The target was the secretion system C-terminal sorting domain-containing protein from Pedobacter.

Target sequence: MAKLYKLIVLIIGLTAMNTAVQAQVSASNAISPSTKELIQNVGFTNYPNPAVTYTNIAYNLATRAKVNLRVVDLTGKQLAVLVKQEQAAGRQEYYWNLSKYKITSGMYILILQIDNKSYSRKVIVQ

Starting binder: DDEELEEVVDERIDRVIAMIQLLYADDDDIIEVPEINREEGEEEAEDGEIEEYTTLAIPFRNFRTSAASTVIVIIYQN

Here is the predicted structure of the unmutated complex.
Amino acid sequence: MAKLYKLIVLIIGLTAMNTAVQAQVSASNAISPSTKELIQNVGFTNYPNPAVTYTNIAYNLATRAKVNLRVVDLTGKQLAVLVKQEQAAGRQEYYWNLSKYKITSGMYILILQIDNKSYSRKVIVQ
Amino acid sequence: DDEELEEVVDERIDRVIAMIQLLYADDDDIIEVPEINREEGEEEAEDGEIEEYTTLAIPFRNFRTSAASTVIVIIYQN
Repeated sequence: MAKLYKLIVLIIGLTAMNTAVQAQVSASNAISPSTKELIQNVGFTNYPNPAVTYTNIAYNLATRAKVNLRVVDLTGKQLAVLVKQEQAAGRQEYYWNLSKYKITSGMYILILQIDNKSYSRKVIVQ
Repeated sequence: DDEELEEVVDERIDRVIAMIQLLYADDDDIIEVPEINREEGEEEAEDGEIEEYTTLAIPFRNFRTSAASTVIVIIYQN
């Protein structure tokens, strides 16, 4: 008997004021000035973007970690896995040759998973 | 097979990440999803059968704006 999954998606708390009671808690959580230091550590980027025939994907690892770098379409369907391995600390780069993959022009999402954290960004292919 | 045994990548989470990118991020923005909280639950249906469900709390943050929120996903198994 196959298991059937119902996916119920609830979006909570990005609006500044959903209700008077709960909005006060979610609005105050944009708090830490040191957040910019944390953001810059991973350095997740790709260039060129837009990409035509290739794009270099770069990121930094603070420690040795398991990395899964994948490409999904705008619905989240996985199209390719570019990196799936443990990588040493330091700067990492992956040359993504679009001509080698069946990637047509359009918008895609890169998902970089480092251990249990995920980072995503859009990539535009022309 | 090793990918399934590790359960590091979940297509349902990727769908939520894609939705977050489309709704809450500009083209150059990075969305961070820290470790996802996963809780299992049960509830009893009228006929006495136990329905199992999983609740995923998917926190995310936009690096540029520092805006943060959480998506709740409830998954029922038949």

All structures and outcomes here were computed predictions, with no measurements behind them.

The first candidate put glycine in place of Ser66, in the binder's fourth strand, and ranked about the same as the start. Serine had no stable contact with the target, and glycine only grazed target Thr19. Binder Arg15 gained a hydrogen bond to the backbone of target Thr75, without evident benefit. The swap was not kept.

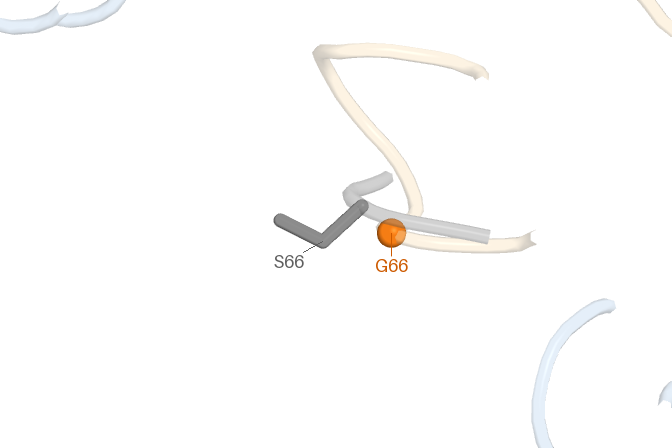
Glycine in place of Ser66, with the old residue gray and the new orange; target residues, blue in close-ups, are too distant to appear here. Each close-up shows one of several predicted models, with close polar atoms joined by dashes; the text follows the consensus of the predictions, so the two can differ.

Tyrosine in place of Arg12, in the first helix, together with leucine in place of Ile74, in the fourth strand, ranked far worse. Arg12 had brushed target Tyr5, and Ile74 target Lys6, Leu7 and Ile8. The candidate could not be placed reliably on the target, and neither swap could be blamed separately.

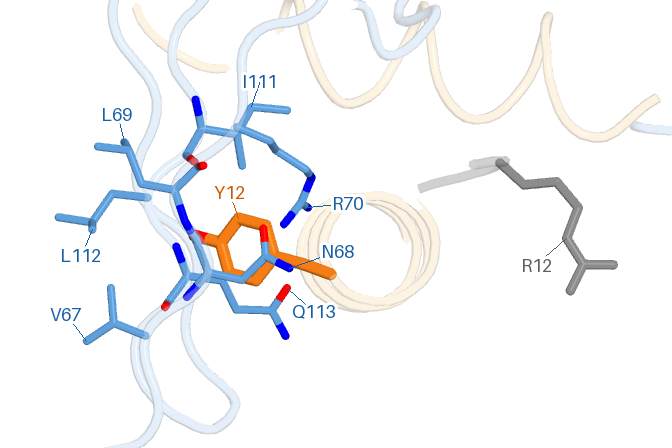
Tyrosine in place of Arg12, overlaid on the earlier pose, with target residues including Arg70 and Ile111.

Leucine in place of Asp14, in the first helix, left the ranking essentially unchanged. Aspartate had formed a salt bridge with target Arg70 and rested against Val72 and Ile111. Leucine lay against all three without the charge pairing, while binder Gln21 lost hydrogen bonds to target Lys122 and the Ser120 backbone. Hydrophobic contact may have offset these losses.

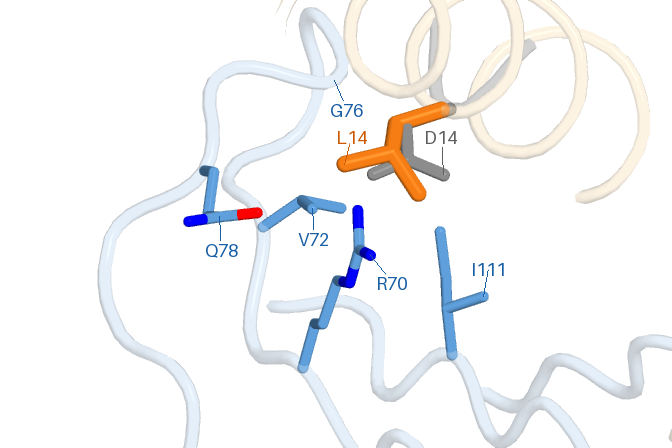
Leucine in place of Asp14, beside target Arg70, Val72 and Ile111.

With phenylalanine in place of Gln21, in the same helix, the modelled interface deteriorated. Both residues fitted against target Ile109, Ser120, Arg121 and Lys122, but glutamine also hydrogen-bonded to the side chain and backbone of Ser120, which a phenyl ring cannot do. The backbone bonds from binder positions 21 and 25 to target Lys122 vanished too, suggesting that filling this space was not enough.

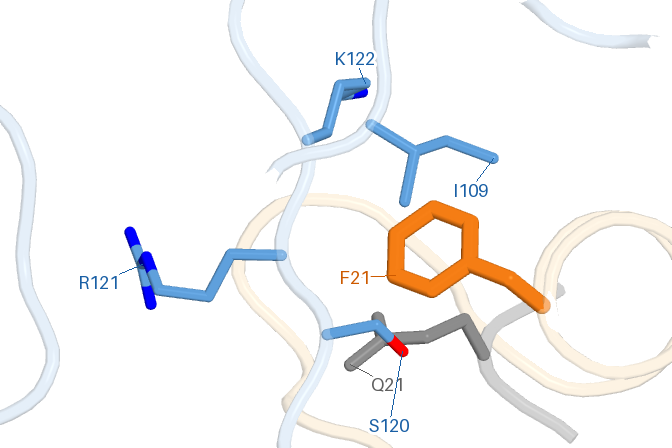
Phenylalanine in place of Gln21, among target Ile109, Ser120, Arg121 and Lys122.

Arginine in place of Val71, in the fourth strand, was strongly disfavored by the calculation. Valine had lightly touched target Val9 and Leu10, whereas the candidate had no dependable pose. A long, charged side chain plausibly suited those hydrophobic neighbors poorly.

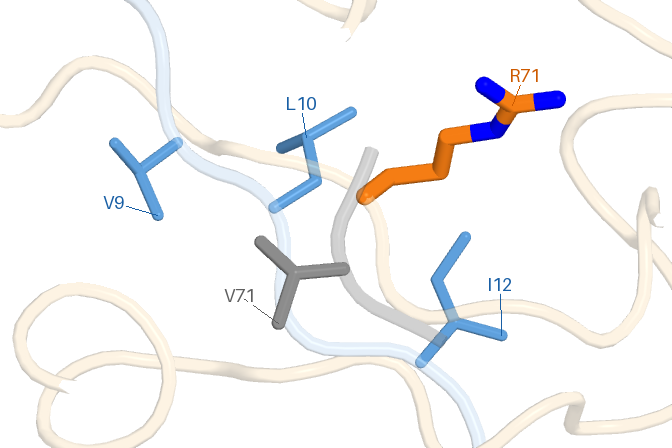
Arginine in place of Val71, overlaid on the earlier pose near target Val9, Leu10 and Ile12.

Two fourth-strand swaps, tyrosine in place of Ala67 and leucine in place of Tyr76, ranked far worse together. Ala67 had skimmed target Leu14, and Tyr76 target Leu4, Tyr5, Lys6 and Ile8. No trustworthy complex emerged, and those faint contacts did not explain why.

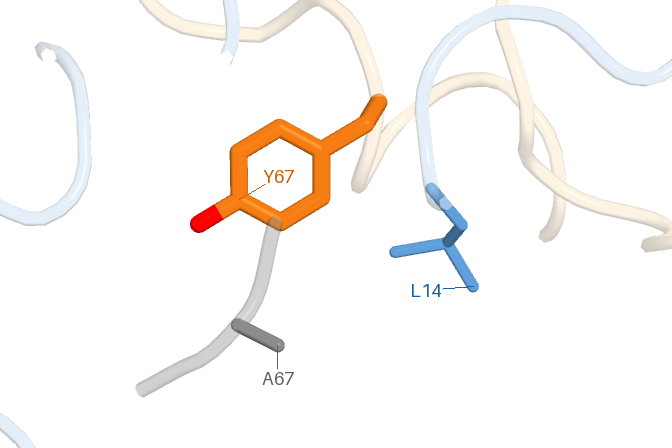
Tyrosine in place of Ala67, overlaid on the earlier pose near target Leu14.

The modelled interface deteriorated sharply with serine in place of Asp26, in a binder loop. Aspartate had only just reached target Lys122, yet without it the binder's placement became uncertain. Its charge may have attracted the lysine, or it may have supported the loop's shape.

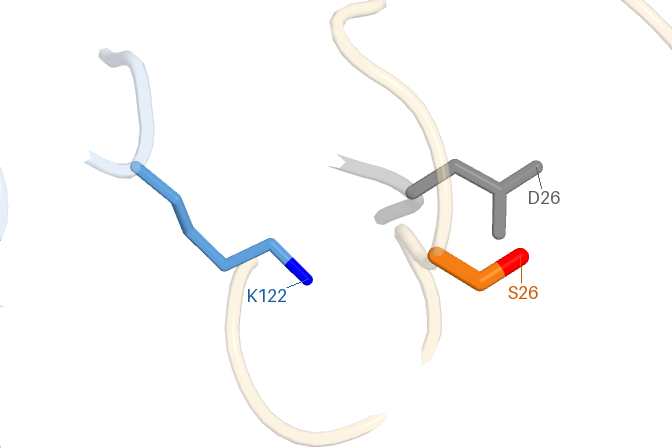
Serine in place of Asp26, beside target Lys122.

Histidine in place of Ile17, in the first helix, ranked worse. It retained isoleucine's contact with target Ile111, reached Tyr119, and hydrogen-bonded to Ser118 and Ser120. Elsewhere, binder Arg15 moved from target Gly76 to Leu7, binder Leu23 met target Ile11, and binder Val33 added a backbone bond to target Ser118. These extra contacts perhaps failed to repay the cost of burying a polar ring.

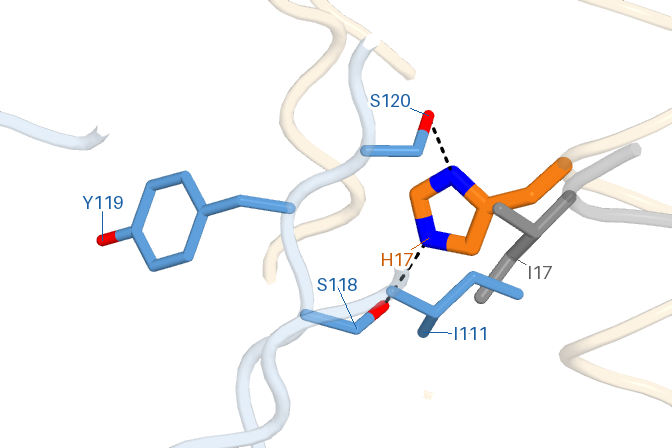
Histidine in place of Ile17, with target Ile111, Ser118, Tyr119 and Ser120.

The calculation heavily disfavored threonine in place of Ile31, in the first strand. Isoleucine had paired backbone to backbone with target Ser120; the candidate gave no reliable pose. Since threonine offers the same backbone groups, the larger, nonpolar side chain may have helped hold the strand in position.

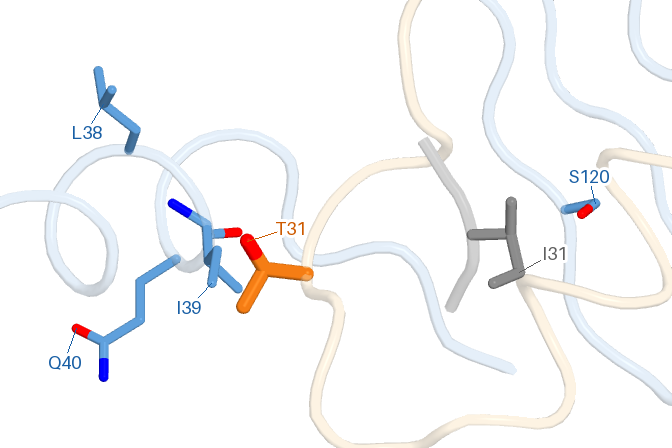
Threonine in place of Ile31, overlaid on the earlier pose near target Leu38, Ile39, Gln40 and Ser120.

Serine in place of Arg61, in the third strand, ranked far worse. Neither residue contacted the target consistently, but the binder shifted. Its Gln21 lost hydrogen bonds to target Lys122 and the Ser120 backbone, and its Phe63 left target Tyr119. That suggested an indirect, structural role for the arginine.

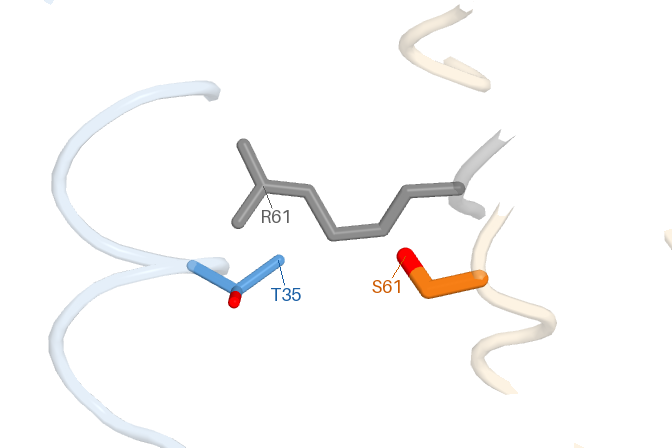
Serine in place of Arg61, with target Thr35.

Combining phenylalanine in place of Val71 with valine in place of Gln77, both in the fourth strand, made the modelled interface deteriorate severely. Val71 had grazed target Val9 and Leu10, while Gln77 had leaned on target Tyr5. Added bulk at one site or lost reach at the other could have mattered, but there was no credible pose to inspect.

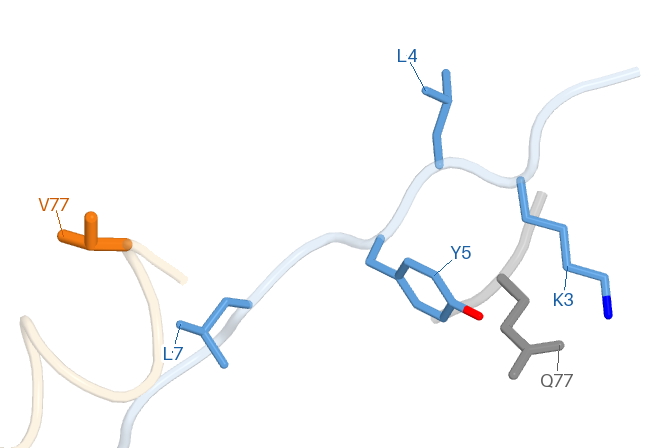
Valine in place of Gln77, overlaid on the earlier pose near target Lys3, Leu4, Tyr5 and Leu7.

Glutamine in place of Asp14, paired with lysine in place of Ala67, was disfavored by the calculation. Glutamine traded the salt bridge to target Arg70 for a hydrogen bond, stayed against Val72 and Ile111, and bonded to the Gly76 backbone. Lysine lost alanine's faint contact with target Leu14. Leucine had been tolerated at binder position 14, so the missing salt bridge alone seemed an insufficient explanation.

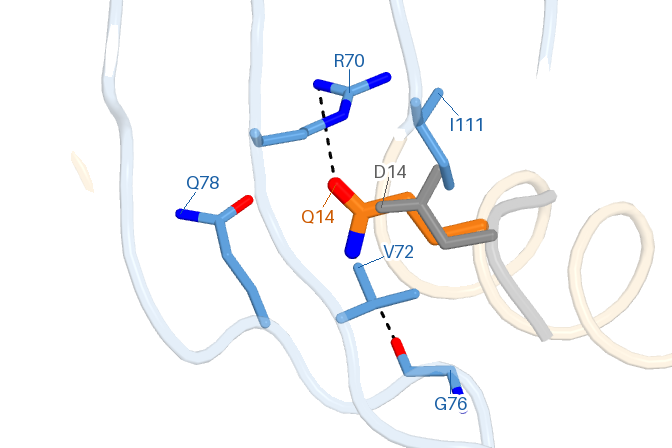
Glutamine in place of Asp14, near target Arg70, Val72, Gly76 and Ile111.

A candidate with valine in place of Phe63, in a loop, and leucine in place of Ala67 ranked far worse. The phenyl ring had nestled against target Ile39 and Tyr119, and alanine had brushed target Leu14. Valine may have been too short to replace the ring, though the paired swaps and an uncertain pose left the cause open.

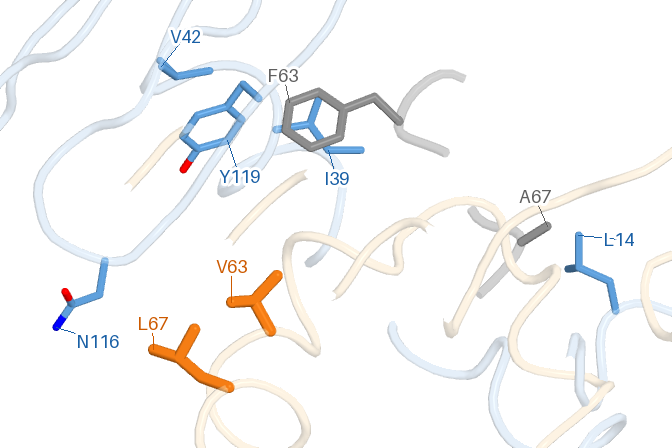
Valine in place of Phe63 and leucine in place of Ala67, overlaid on the earlier pose near target Leu14, Ile39 and Tyr119.

With isoleucine in place of Val9, in the first helix, the modelled interface improved. Valine had rested on target Arg70, whereas isoleucine made no persistent target contact. Binder Arg15 gained a hydrogen bond to the target Thr75 backbone, but that bond had also appeared in the first candidate without helping. The contacts therefore left the gain unexplained; isoleucine may have suited the helix better. This candidate replaced the start as the best design so far.

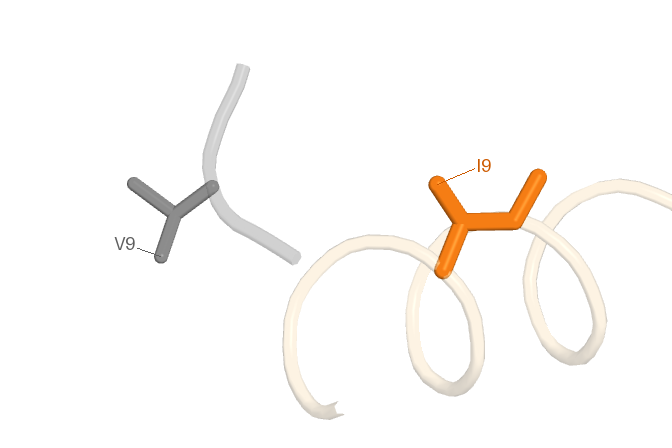
Isoleucine in place of Val9, with no target residue near enough to draw.

Tyrosine in place of Ile75, in the fourth strand, ranked far worse than that new best design. Isoleucine had made marginal contact with target Leu7, and tyrosine yielded no convincing placement. The bulkier ring may have disturbed how the binder and target strands met.

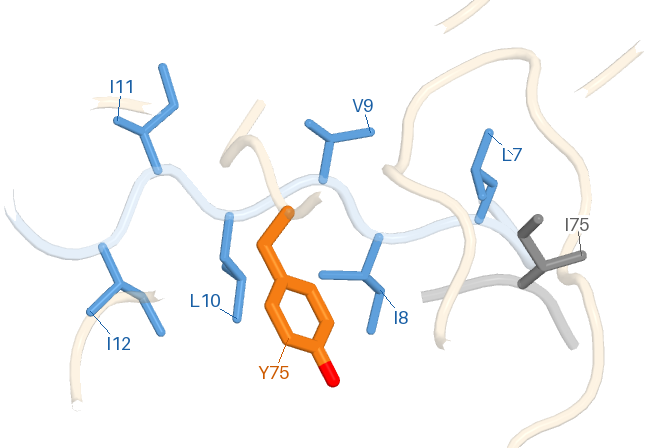
Tyrosine in place of Ile75, overlaid on the earlier pose along target Leu7 through Ile12.

Glycine in place of both Ser66 and Ser69, in the fourth strand, was favored by the calculation. Ser69 had hydrogen-bonded to the backbone of target Gly13 and Leu14 and lain against Leu14; Gly69 merely grazed target Ile12 and Gly13. Binder position 66 went from no lasting contact to brushing target Asn18. These contacts did not explain the gain, although added flexibility might have relieved strain. The Ser66 swap had been neutral in the starting design, but the Ser69 swap was never tested alone. Both were carried into the best design so far.

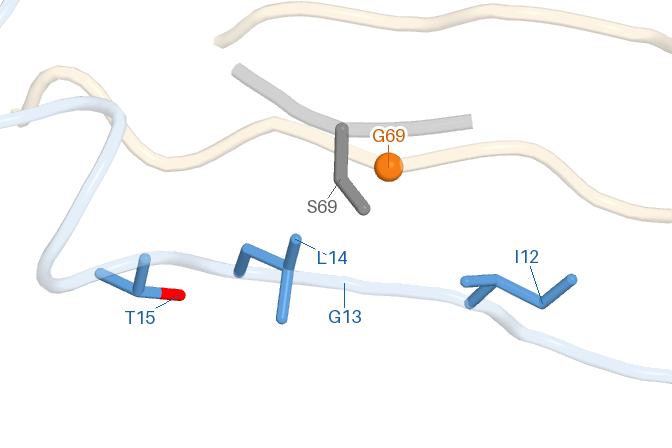
Glycine in place of Ser69, beside target Ile12, Gly13, Leu14 and Thr15.

The ranking held about level with serine in place of Asp1, at the binder's N-terminus, and valine in place of Ala18, in the first helix. Serine skimmed target Lys3, as aspartate had, and also Tyr5. Valine sat more firmly than alanine against target Leu74 and Ile109, but binder Leu22 lost its contact with that leucine, so the effects may have cancelled. Neither swap was kept.

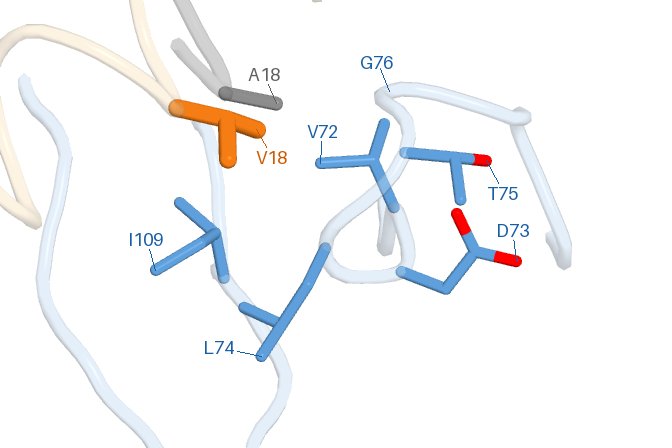
Valine in place of Ala18, with target residues including Leu74 and Ile109.

Asparagine in place of Asp27, in a loop, plus serine in place of Ala67 ranked about the same as the best design so far. Asparagine preserved light contacts with target Met107, Lys122 and Ile124. Serine grazed target Thr15, where alanine had also reached Asn18, and binder Asp1 gained a salt bridge to target Lys3. The charge at binder position 27 appeared dispensable here, and the pair was not carried forward.

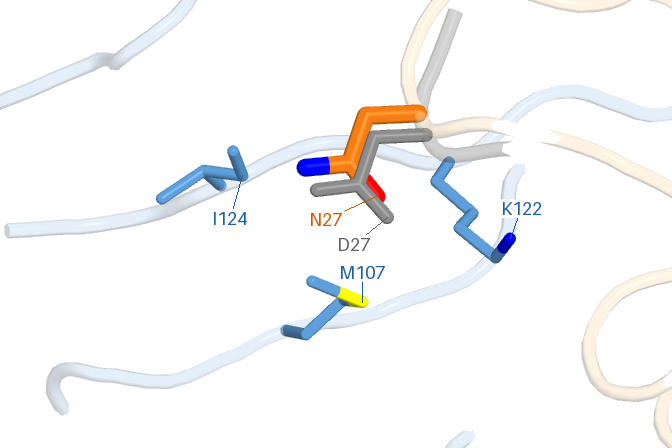
Asparagine in place of Asp27, near target Met107, Lys122 and Ile124.

The best design overall carried isoleucine in place of Val9 and glycine in place of Ser66 and Ser69. It ranked far better than the start, and its interface was predicted with confidence.

Final binder: DDEELEEVIDERIDRVIAMIQLLYADDDDIIEVPEINREEGEEEAEDGEIEEYTTLAIPFRNFRTGAAGTVIVIIYQN

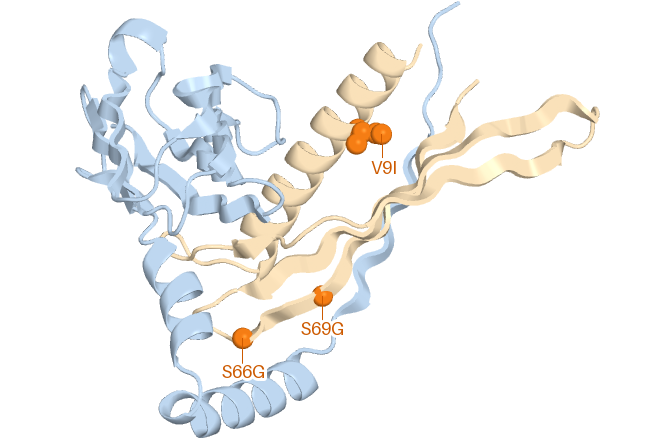
The whole final complex, with the target pale blue, the binder pale orange and the changed positions as orange spheres.

The predictions favored a binder that paired with two target strands through backbone hydrogen bonds. Binder Thr70, Ile72 and Ile74 met target Ile12, Leu10 and Ile8, while binder Ile31 and Val33 met target Ser120 and Ser118. Branched hydrophobic side chains were preferred to the alternatives tried at binder positions 31, 71 and 75, and the glycine pair to serines at 66 and 69.

On the binder's first helix, the calculation favored isoleucine at 9, nonpolar Ile17 against target Ile111, and the hydrogen-bonding amide of Gln21 at target Ser120. Position 14 accepted aspartate or leucine beside target Arg70. Further hydrophobic contacts joined binder Leu22 to target Leu74, binder Ile30 to target Phe44 and Tyr119, and binder Phe63 to target Ile39.

The predictions argued against binder histidine at 17, phenylalanine at 21, threonine at 31, arginine at 71 and tyrosine at 75. They also favored retaining binder Asp26 and Arg61, where serine was costly even though the original residues had little or no contact with the target.